# Nanobody design against a PepSY domain-containing protein

The target is a PepSY domain-containing protein from a Chloroflexota bacterium.

Target sequence: MISRERAIEIARAEIENQGVMSLEGRDTVAEVDGDELHVYFPISDSKNRGGEPHVRISLAGGEVTDVRYTQ

Starting nanobody, numbered sequentially along the chain: DVQLVESGGGLVQPGGSLRLSCAASGDTYIQLGRGWYRQAPGKQRELVATIDRFGNTNYADSVKGRFTISRDNAKNTVYLQMNSLRPEDTAVYYCNALFRAYKNIAFRYWGQGTLVTVSS

In silico complex, binder last:
Amino acid sequence: MISRERAIEIARAEIENQGVMSLEGRDTVAEVDGDELHVYFPISDSKNRGGEPHVRISLAGGEVTDVRYTQ
Amino acid sequence: DVQLVESGGGLVQPGGSLRLSCAASGDTYIQLGRGWYRQAPGKQRELVATIDRFGNTNYADSVKGRFTISRDNAKNTVYLQMNSLRPEDTAVYYCNALFRAYKNIAFRYWGQGTLVTVSS
């Protein structure tokens, strides 16, 4: 089992490693979904729009199980 | 941590009304917002209504004019008044809360849900 805080660190690193979208100017929201943590990064500045990164991480072992970029 | 408990679901005839309640307990951190979502069998969970910490509300088009979200801060409870109910409103209704944990990190919590059945 890993902590929610550790899972958030893993999620941030995965998005930075993929290099598709910057986390600058974004909030972090996390919610537990079964044995996974769903982490996503909405834009802090409500005036901007655009896709947002979504990551799912296993809380058992810290494995990234899904990465999506929504509109 | 935070726990959310919904109540008020049940069976109601078309055209009827129900009032859902969602009581929050646990940490007293800053609440950024509260909301109601619903999920009908075989469908994705959809937004119904939200209320932010300043009292601003937002509603799905399908419920505007029929549903009203409100908040009682003293009881740490949000309500969903559902009027003019239709069979398509049948779903499990979930409340949620978004709390600021620290800086720009927030945690979202969900209740276990309450079933609303509108039987024609």

All structures and binding outcomes here are computed, not measured.

## Trial 1

The binder takes valine in place of Tyr29, which has no steady target contact, and leucine in place of Phe107, which rests against the target's Arg4, Ile8 and Ala30. Does predicted binding improve on the parent sequence, the best design so far?

No, it declines, and no reliable complex emerges. Losing the ring at 107 is a plausible cause, though the swaps are not separated here.

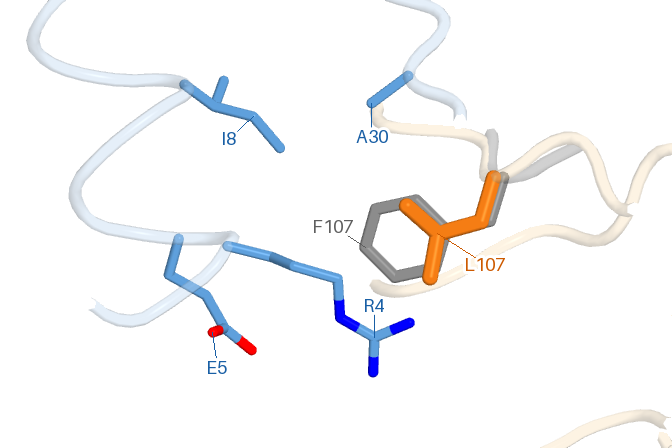
Leucine in place of Phe107 near target Arg4, Glu5, Ile8 and Ala30, with the old side chain gray, the new orange and target residues blue. Only one of the repeated predictions is pictured each time, with dashes for its possible hydrogen bonds; the text goes by what most predictions agree on, which may be fewer bonds.

## Trial 2

Binder Leu98 grazes target Val29, while Phe107 lies against the target's helix. Is predicted binding preserved, improved or reduced with methionine in place of Leu98 and tyrosine in place of Phe107?

It is preserved, and the parent stays. Met98 packs against Val29 and Tyr107 keeps phenylalanine's partners, while binder Asn104 stops packing against target Asp27. Both swaps largely retain the original chemistry, which may explain the tie.

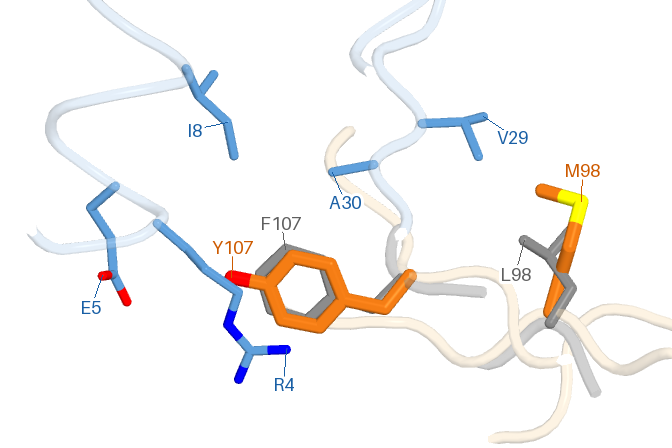
Methionine in place of Leu98 and tyrosine in place of Phe107, near target Arg4, Ile8, Val29 and Ala30.

## Trial 3

Binder Phe107 spans target Arg4, Ile8 and Ala30. Is leucine in place of Phe107, alone, deleterious to predicted binding?

Yes, and the binder's placement becomes uncertain. Leucine is hydrophobic too, so the site probably needs a ring's reach and flat face.

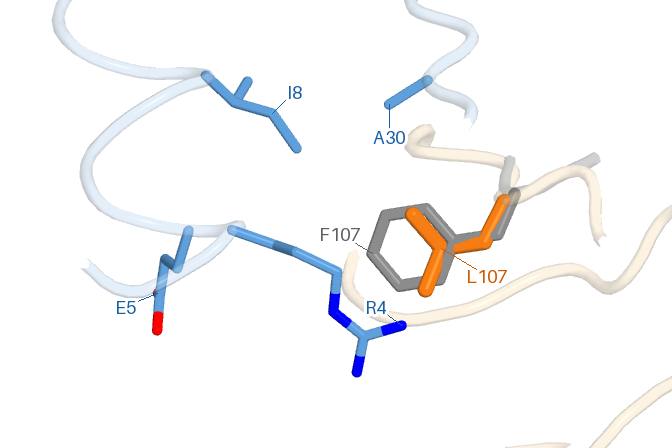
Leucine in place of Phe107, near target Arg4, Ile8 and Ala30.

## Trial 4

Binder Asn104 hydrogen-bonds to the backbone of target Arg26, packs against Asp27 and pairs backbones with Thr28, which binder Ile105 also touches. What is the expected outcome of tyrosine in place of Asn104 and histidine in place of Ile105?

Probably diminished binding, with no dependable pose. Either ring might disturb this stretch of CDR3, the third binding loop, where it meets the target's strand.

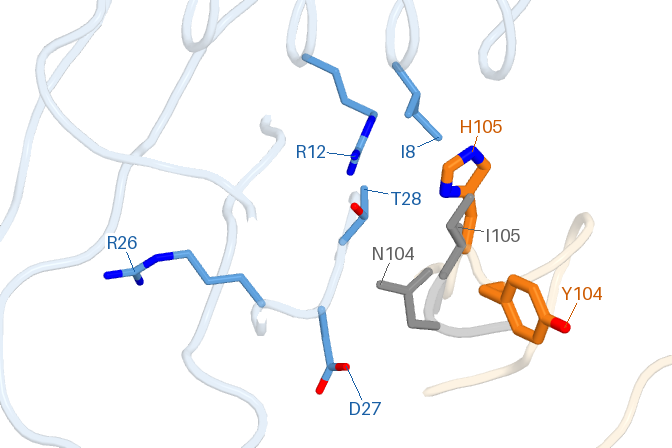
Tyrosine in place of Asn104 and histidine in place of Ile105, near target Arg26, Asp27 and Thr28.

## Trial 5

Does tyrosine in place of Phe107, the binder's contact with target Arg4, Ile8 and Ala30, favour or disfavour predicted binding on its own?

Neither, it seems, and the parent stays. Tyr107 keeps Arg4 and Ala30 but loses Ile8, while binder Leu98 settles against target Val29. Retaining a ring appears to be enough.

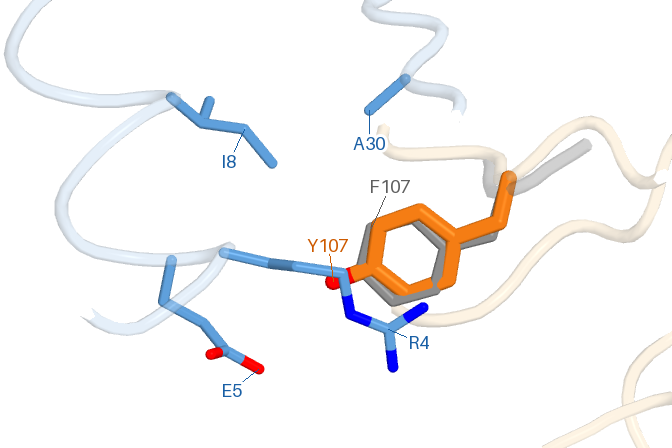
Tyrosine in place of Phe107, near target Arg4, Ile8 and Ala30.

## Trial 6

Binder Tyr109 only brushes target Arg4. Does aspartate in place of Tyr109 damage modelled binding?

It does; binding suffers and no convincing complex forms, although aspartate could in principle pair with arginine. So light a contact does not explain the loss; tyrosine may support the binder's own loop.

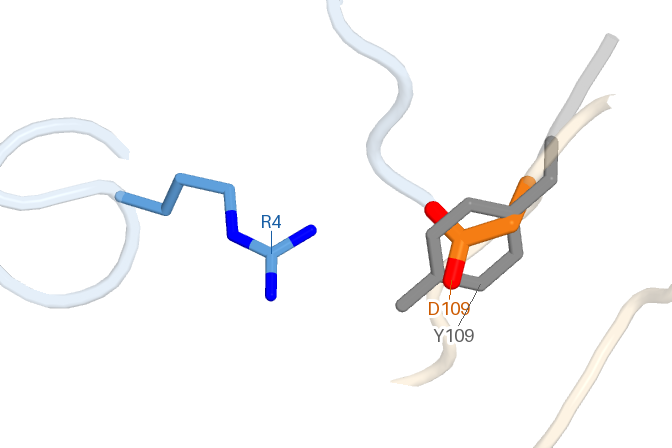
Aspartate in place of Tyr109, near target Arg4.

## Trial 7

Binder Asn104 holds target Arg26, Asp27 and Thr28, and Tyr109 skims Arg4. With glutamine in place of Asn104 and leucine in place of Tyr109, does predicted binding improve on the parent?

No, it declines, leaving the pose unresolved. Glutamine's extra length could misplace the amide, or the missing ring at 109 could be responsible.

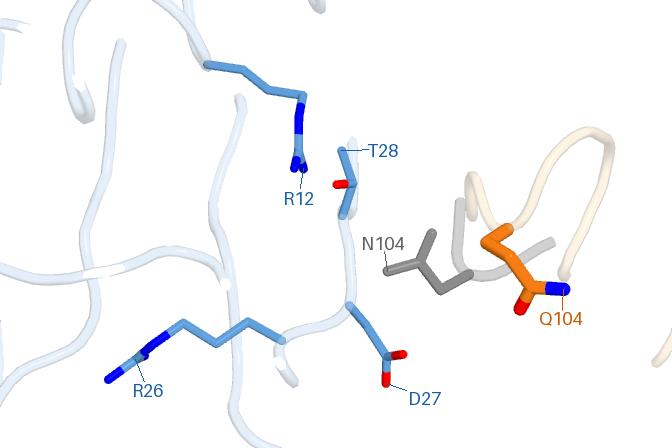
Glutamine in place of Asn104, near target Arg26, Asp27 and Thr28.

## Trial 8

Binder Ala106 pairs backbones with target Thr28 and Ala30. Arg108 does so with Ala30, salt-bridges Glu31 and hydrogen-bonds Tyr40, while Tyr109 grazes Arg4. Is predicted binding preserved, improved or reduced by glycine in place of Ala106, lysine in place of Arg108 and arginine in place of Tyr109?

It is reduced, with no trustworthy pose. Glycine may loosen the paired strand, lysine offers fewer hydrogen bonds, and Arg109 could repel target Arg4; their shares are unknown.

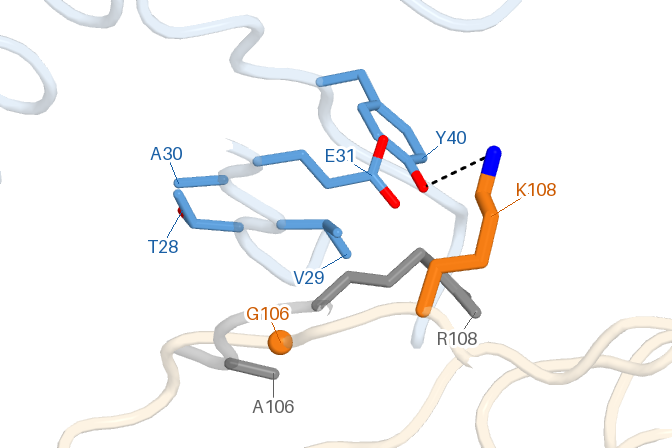
Glycine in place of Ala106 and lysine in place of Arg108, near target Thr28, Ala30, Glu31 and Tyr40.

## Trial 9

Binder Ile105 leans on target Thr28. Is histidine in place of Ile105, alone, deleterious to predicted binding?

Yes, and the binder finds no reliable position. Isoleucine branches close to the backbone and favours an extended strand, a role that a polar ring probably fills less well.

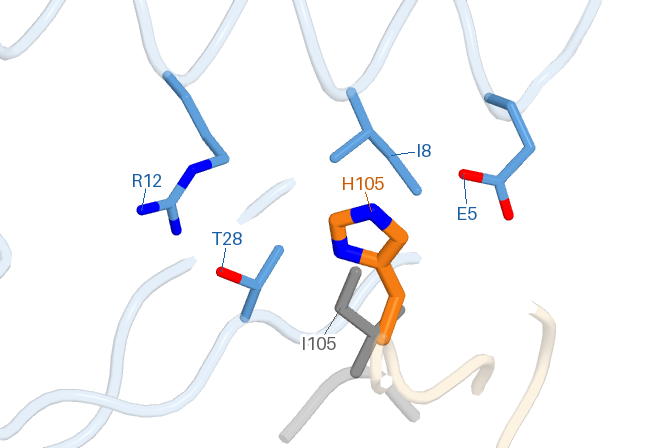
Histidine in place of Ile105, near target Ile8 and Thr28.

## Trial 10

Binder Asn104 meets target Arg26, Asp27 and Thr28, and Phe107 covers Arg4, Ile8 and Ala30. What is the expected outcome of aspartate in place of Asn104 and leucine in place of Phe107?

Probably diminished binding, without a credible pose. Aspartate might repel target Asp27, but the leucine swap already does this much alone.

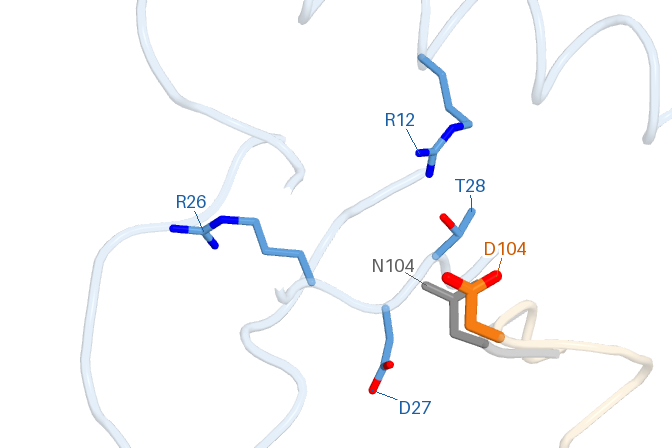
Aspartate in place of Asn104, near target Arg26, Asp27 and Thr28.

## Trial 11

Binder Ala106 and Arg108 pair with the target's strand, and the arginine also reaches target Glu31 and Tyr40. Do valine in place of Ala106 and tyrosine in place of Arg108 favour or disfavour predicted binding?

They disfavour it, and the pose is uncertain. Tyrosine cannot form the salt bridge, and valine may crowd the strand pairing; either could matter.

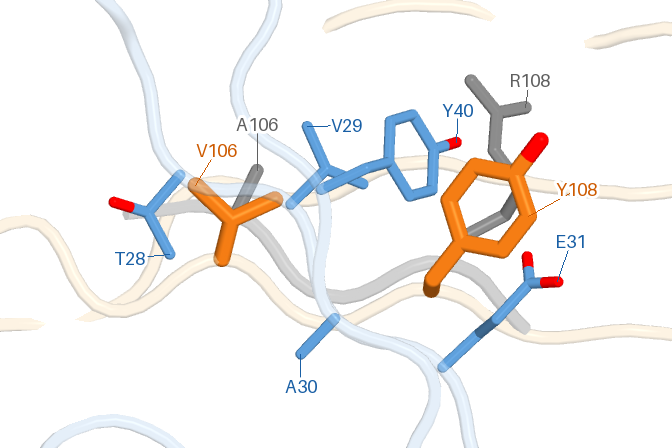
Valine in place of Ala106 and tyrosine in place of Arg108, laid onto the parent's pose near target Thr28, Ala30, Glu31 and Tyr40.

## Trial 12

The binder takes glutamate in place of Asn104, leucine in place of Arg108 and isoleucine in place of Tyr109. The old residues touch the target around Asp27, Glu31 and Arg4, respectively. Does this damage modelled binding?

It does, and no clear complex remains. Adding negative charge and removing positive charge probably suits this acidic stretch poorly, though no swap is isolated.

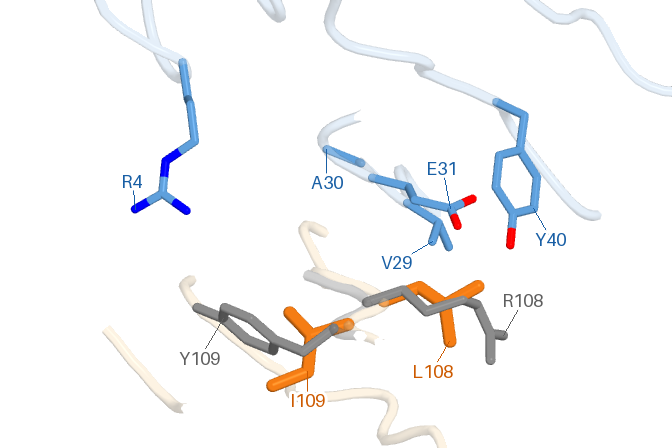
Leucine in place of Arg108 and isoleucine in place of Tyr109, near target Arg4, Glu31 and Tyr40.

## Trial 13

Binder Asn104 bonds to target Arg26 and Thr28, while Tyr109 lightly meets Arg4. Do tyrosine in place of Asn104 and leucine in place of Tyr109 improve predicted binding over the parent?

No, it declines, with no settled pose. Bulk at 104 or the lost ring at 109 could each account for this.

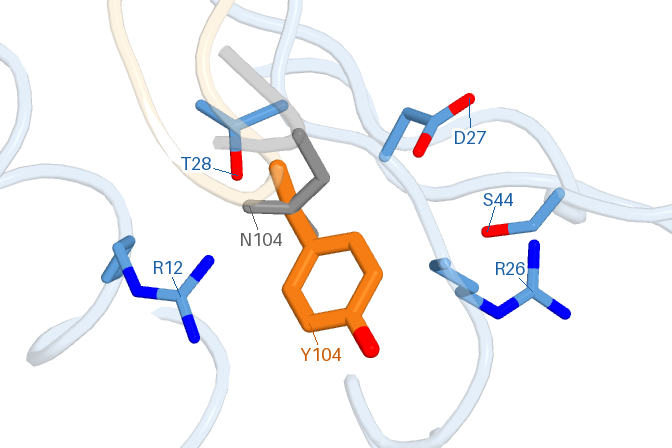
Tyrosine in place of Asn104, near target Arg26, Asp27 and Thr28.

## Trial 14

Binder Leu98, at the start of CDR3, makes a glancing contact with target Val29. Is predicted binding preserved, improved or reduced with proline in place of Leu98?

It is improved, and this becomes the parent sequence. Pro98 has no steady target contact, but the pose shifts. Binder Tyr29 now packs against and hydrogen-bonds to target Asp27, and binder Leu32 meets target Val29, while binder Asp1 loses its salt bridge to target Arg4. Proline's rigid backbone may reshape the loop and bring CDR1 into reach.

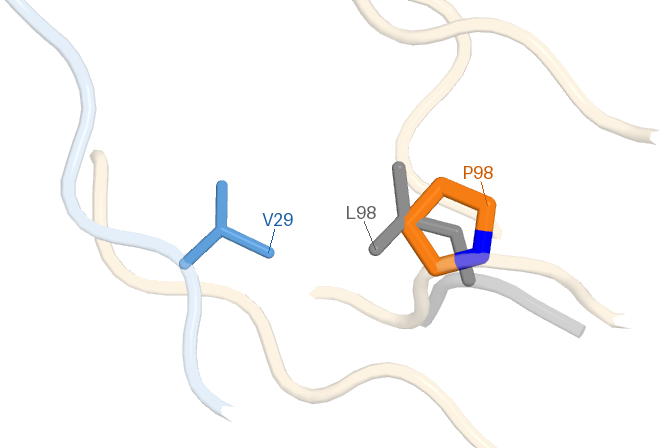
Proline in place of Leu98, near target Val29.

## Trial 15

Binder Tyr102 has no steady partner, Ile105 touches target Thr28, and Phe107 covers Arg4, Ile8 and Ala30. Is combining arginine in place of Tyr102, valine in place of Ile105 and tyrosine in place of Phe107 deleterious to predicted binding?

No, it is advantageous, and all three enter the parent. Arg102 salt-bridges target Glu5, and Tyr107 hydrogen-bonds to it while keeping the ring's packing. Val105 only grazes Ile8 and Thr28. Binder Asn104 trades its Arg26 bond and Asp27 packing for a hydrogen bond to Asp27. Engaging Glu5 probably helps, though no single swap can be credited.

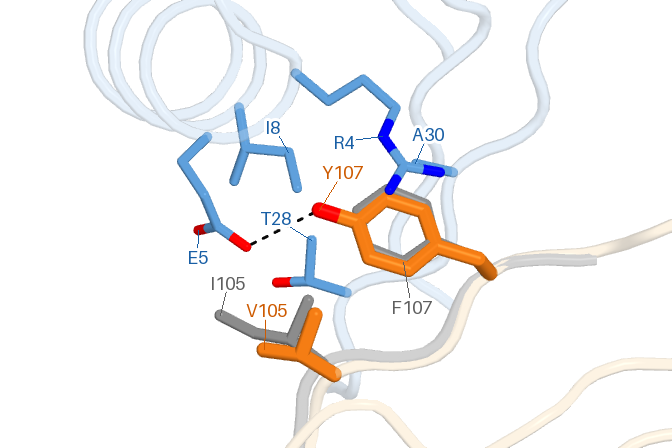
Valine in place of Ile105 and tyrosine in place of Phe107, near target Arg4, Glu5, Ile8, Thr28 and Ala30.

## Trial 16

Binder Lys103 lacks a steady contact, Asn104 bonds to target Asp27 and Thr28, and Tyr107 engages Arg4, Glu5, Ile8 and Ala30. What is the expected outcome of proline in place of Lys103, glycine in place of Asn104 and leucine in place of Tyr107?

Probably diminished binding. Pro103 finds no steady partner, Gly104 keeps only the Thr28 backbone bond, and Leu107 reaches only Ala30. Binder Val105 gains packing on Thr28, but Leu32 leaves target Pro42. The lost helix and Asp27 contacts are likely causes.

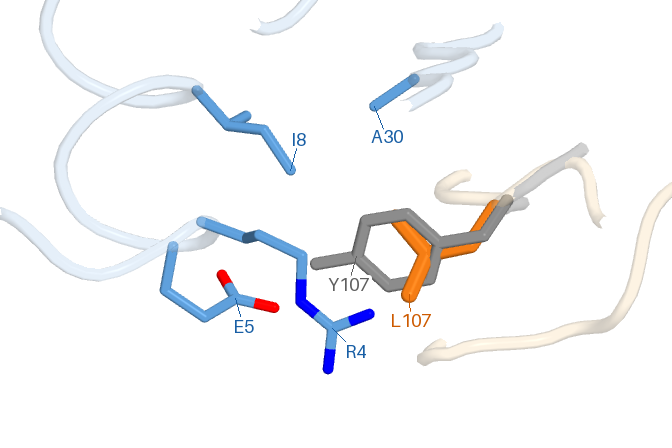
Leucine in place of Tyr107, near target Arg4, Glu5, Ile8 and Ala30.

## Trial 17

In the parent's CDR2, Phe54 rests on target Ser46 and Lys47, while Asn104 holds Asp27 and Thr28, and Tyr107 holds the helix and Ala30. Do tyrosine in place of Phe54, glycine in place of Asn104 and leucine in place of Tyr107 favour or disfavour predicted binding?

They disfavour it. Tyr54 merely skims target Asp45, Ser46 and Lys47. Gly104 and Leu107 again lose Asp27 and the helix, despite closer Val105 packing, so suspicion falls on this shared pair.

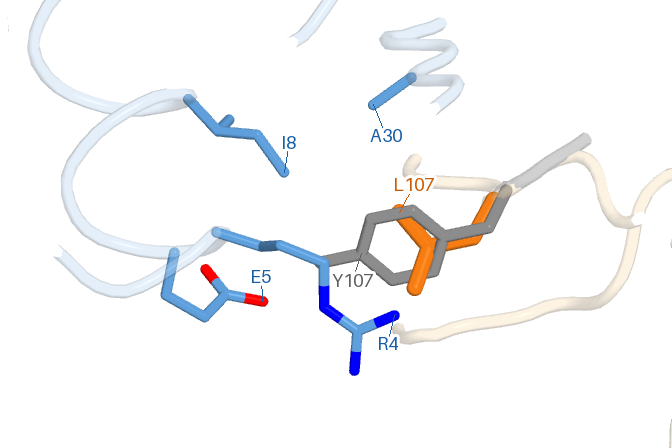
Leucine in place of Tyr107, near target Arg4, Glu5, Ile8 and Ala30.

## Trial 18

Binder Asn104 bonds to target Asp27 and Thr28. Arg108 now packs against target Val29 and Glu31 and hydrogen-bonds to Ala30 and Tyr40. Do leucine in place of Asn104 and tyrosine in place of Arg108 damage modelled binding?

They do, severely, and no dependable pose survives. Leucine's side chain cannot hydrogen-bond and tyrosine lacks arginine's charge and flexibility, so both ends of the paired strand may suffer.

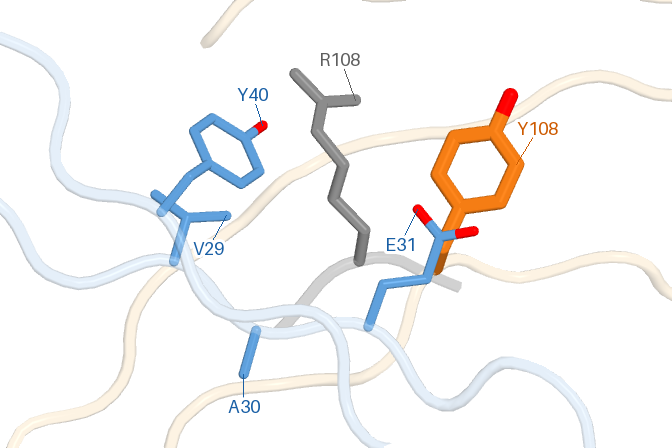
Tyrosine in place of Arg108, laid onto the parent's pose near target Val29, Ala30, Glu31 and Tyr40.

## Trial 19

Binder Ile30 has no steady target contact, and Phe54 lies against target Ser46 and Lys47. Do lysine in place of Ile30 and glycine in place of Phe54 improve predicted binding over the parent?

Yes, it improves, and both are kept. Neither new residue steadily touches the target, so contacts do not explain the gain. Lysine's charge might suit the acidic target, or removing the ring might ease the fit.

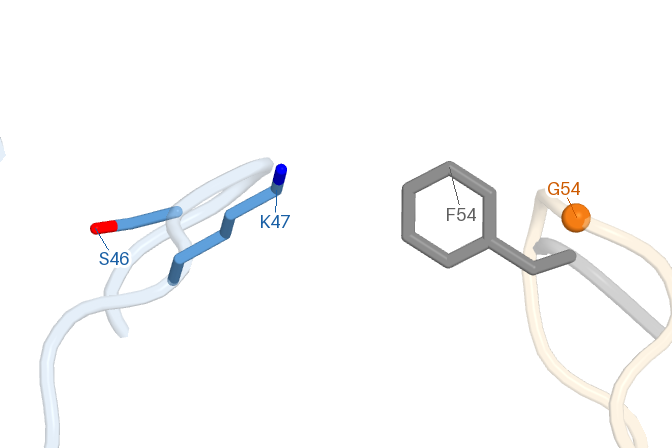
Glycine in place of Phe54, near target Ser46 and Lys47.

## What the predictions favour

The best design carries the swaps from trials 14, 15 and 19. Its predicted binding is far better than the start's, and its interface is modelled with confidence.

Final sequence: DVQLVESGGGLVQPGGSLRLSCAASGDTYKQLGRGWYRQAPGKQRELVATIDRGGNTNYADSVKGRFTISRDNAKNTVYLQMNSLRPEDTAVYYCNAPFRARKNVAYRYWGQGTLVTVSS

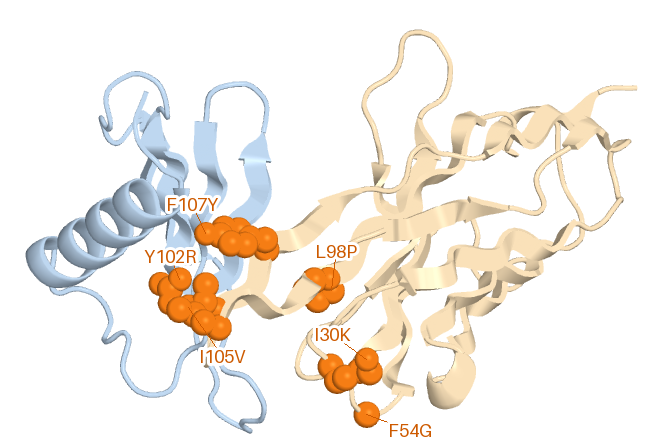
The final complex, with the target pale blue, the binder pale orange and side chains that differ from the start as orange spheres.

The predictions favour a CDR3 that pairs its backbone with target Thr28 and Ala30 through binder Asn104, Ala106 and Arg108. Along it, they favour an aromatic ring at 107 against target Arg4, Ile8 and Ala30, and isoleucine or valine at 105.

The target's acidic residues appear to want hydrogen-bond donors or positive charge: binder Arg102 and Tyr107 for Glu5, Tyr29 and Asn104 for Asp27, and Arg108 and Trp110 for Glu31. Proline at 98 seems to help indirectly, with binder Leu32 ending up against target Val29 and Pro42. A ring at 54 appears dispensable.

The clearest swaps to avoid are leucine at 107, histidine at 105 and aspartate at 109, each predicted to weaken binding alone. Replacing Asn104, Ala106 or Arg108 also always accompanies a predicted loss, though these are tested only alongside other swaps.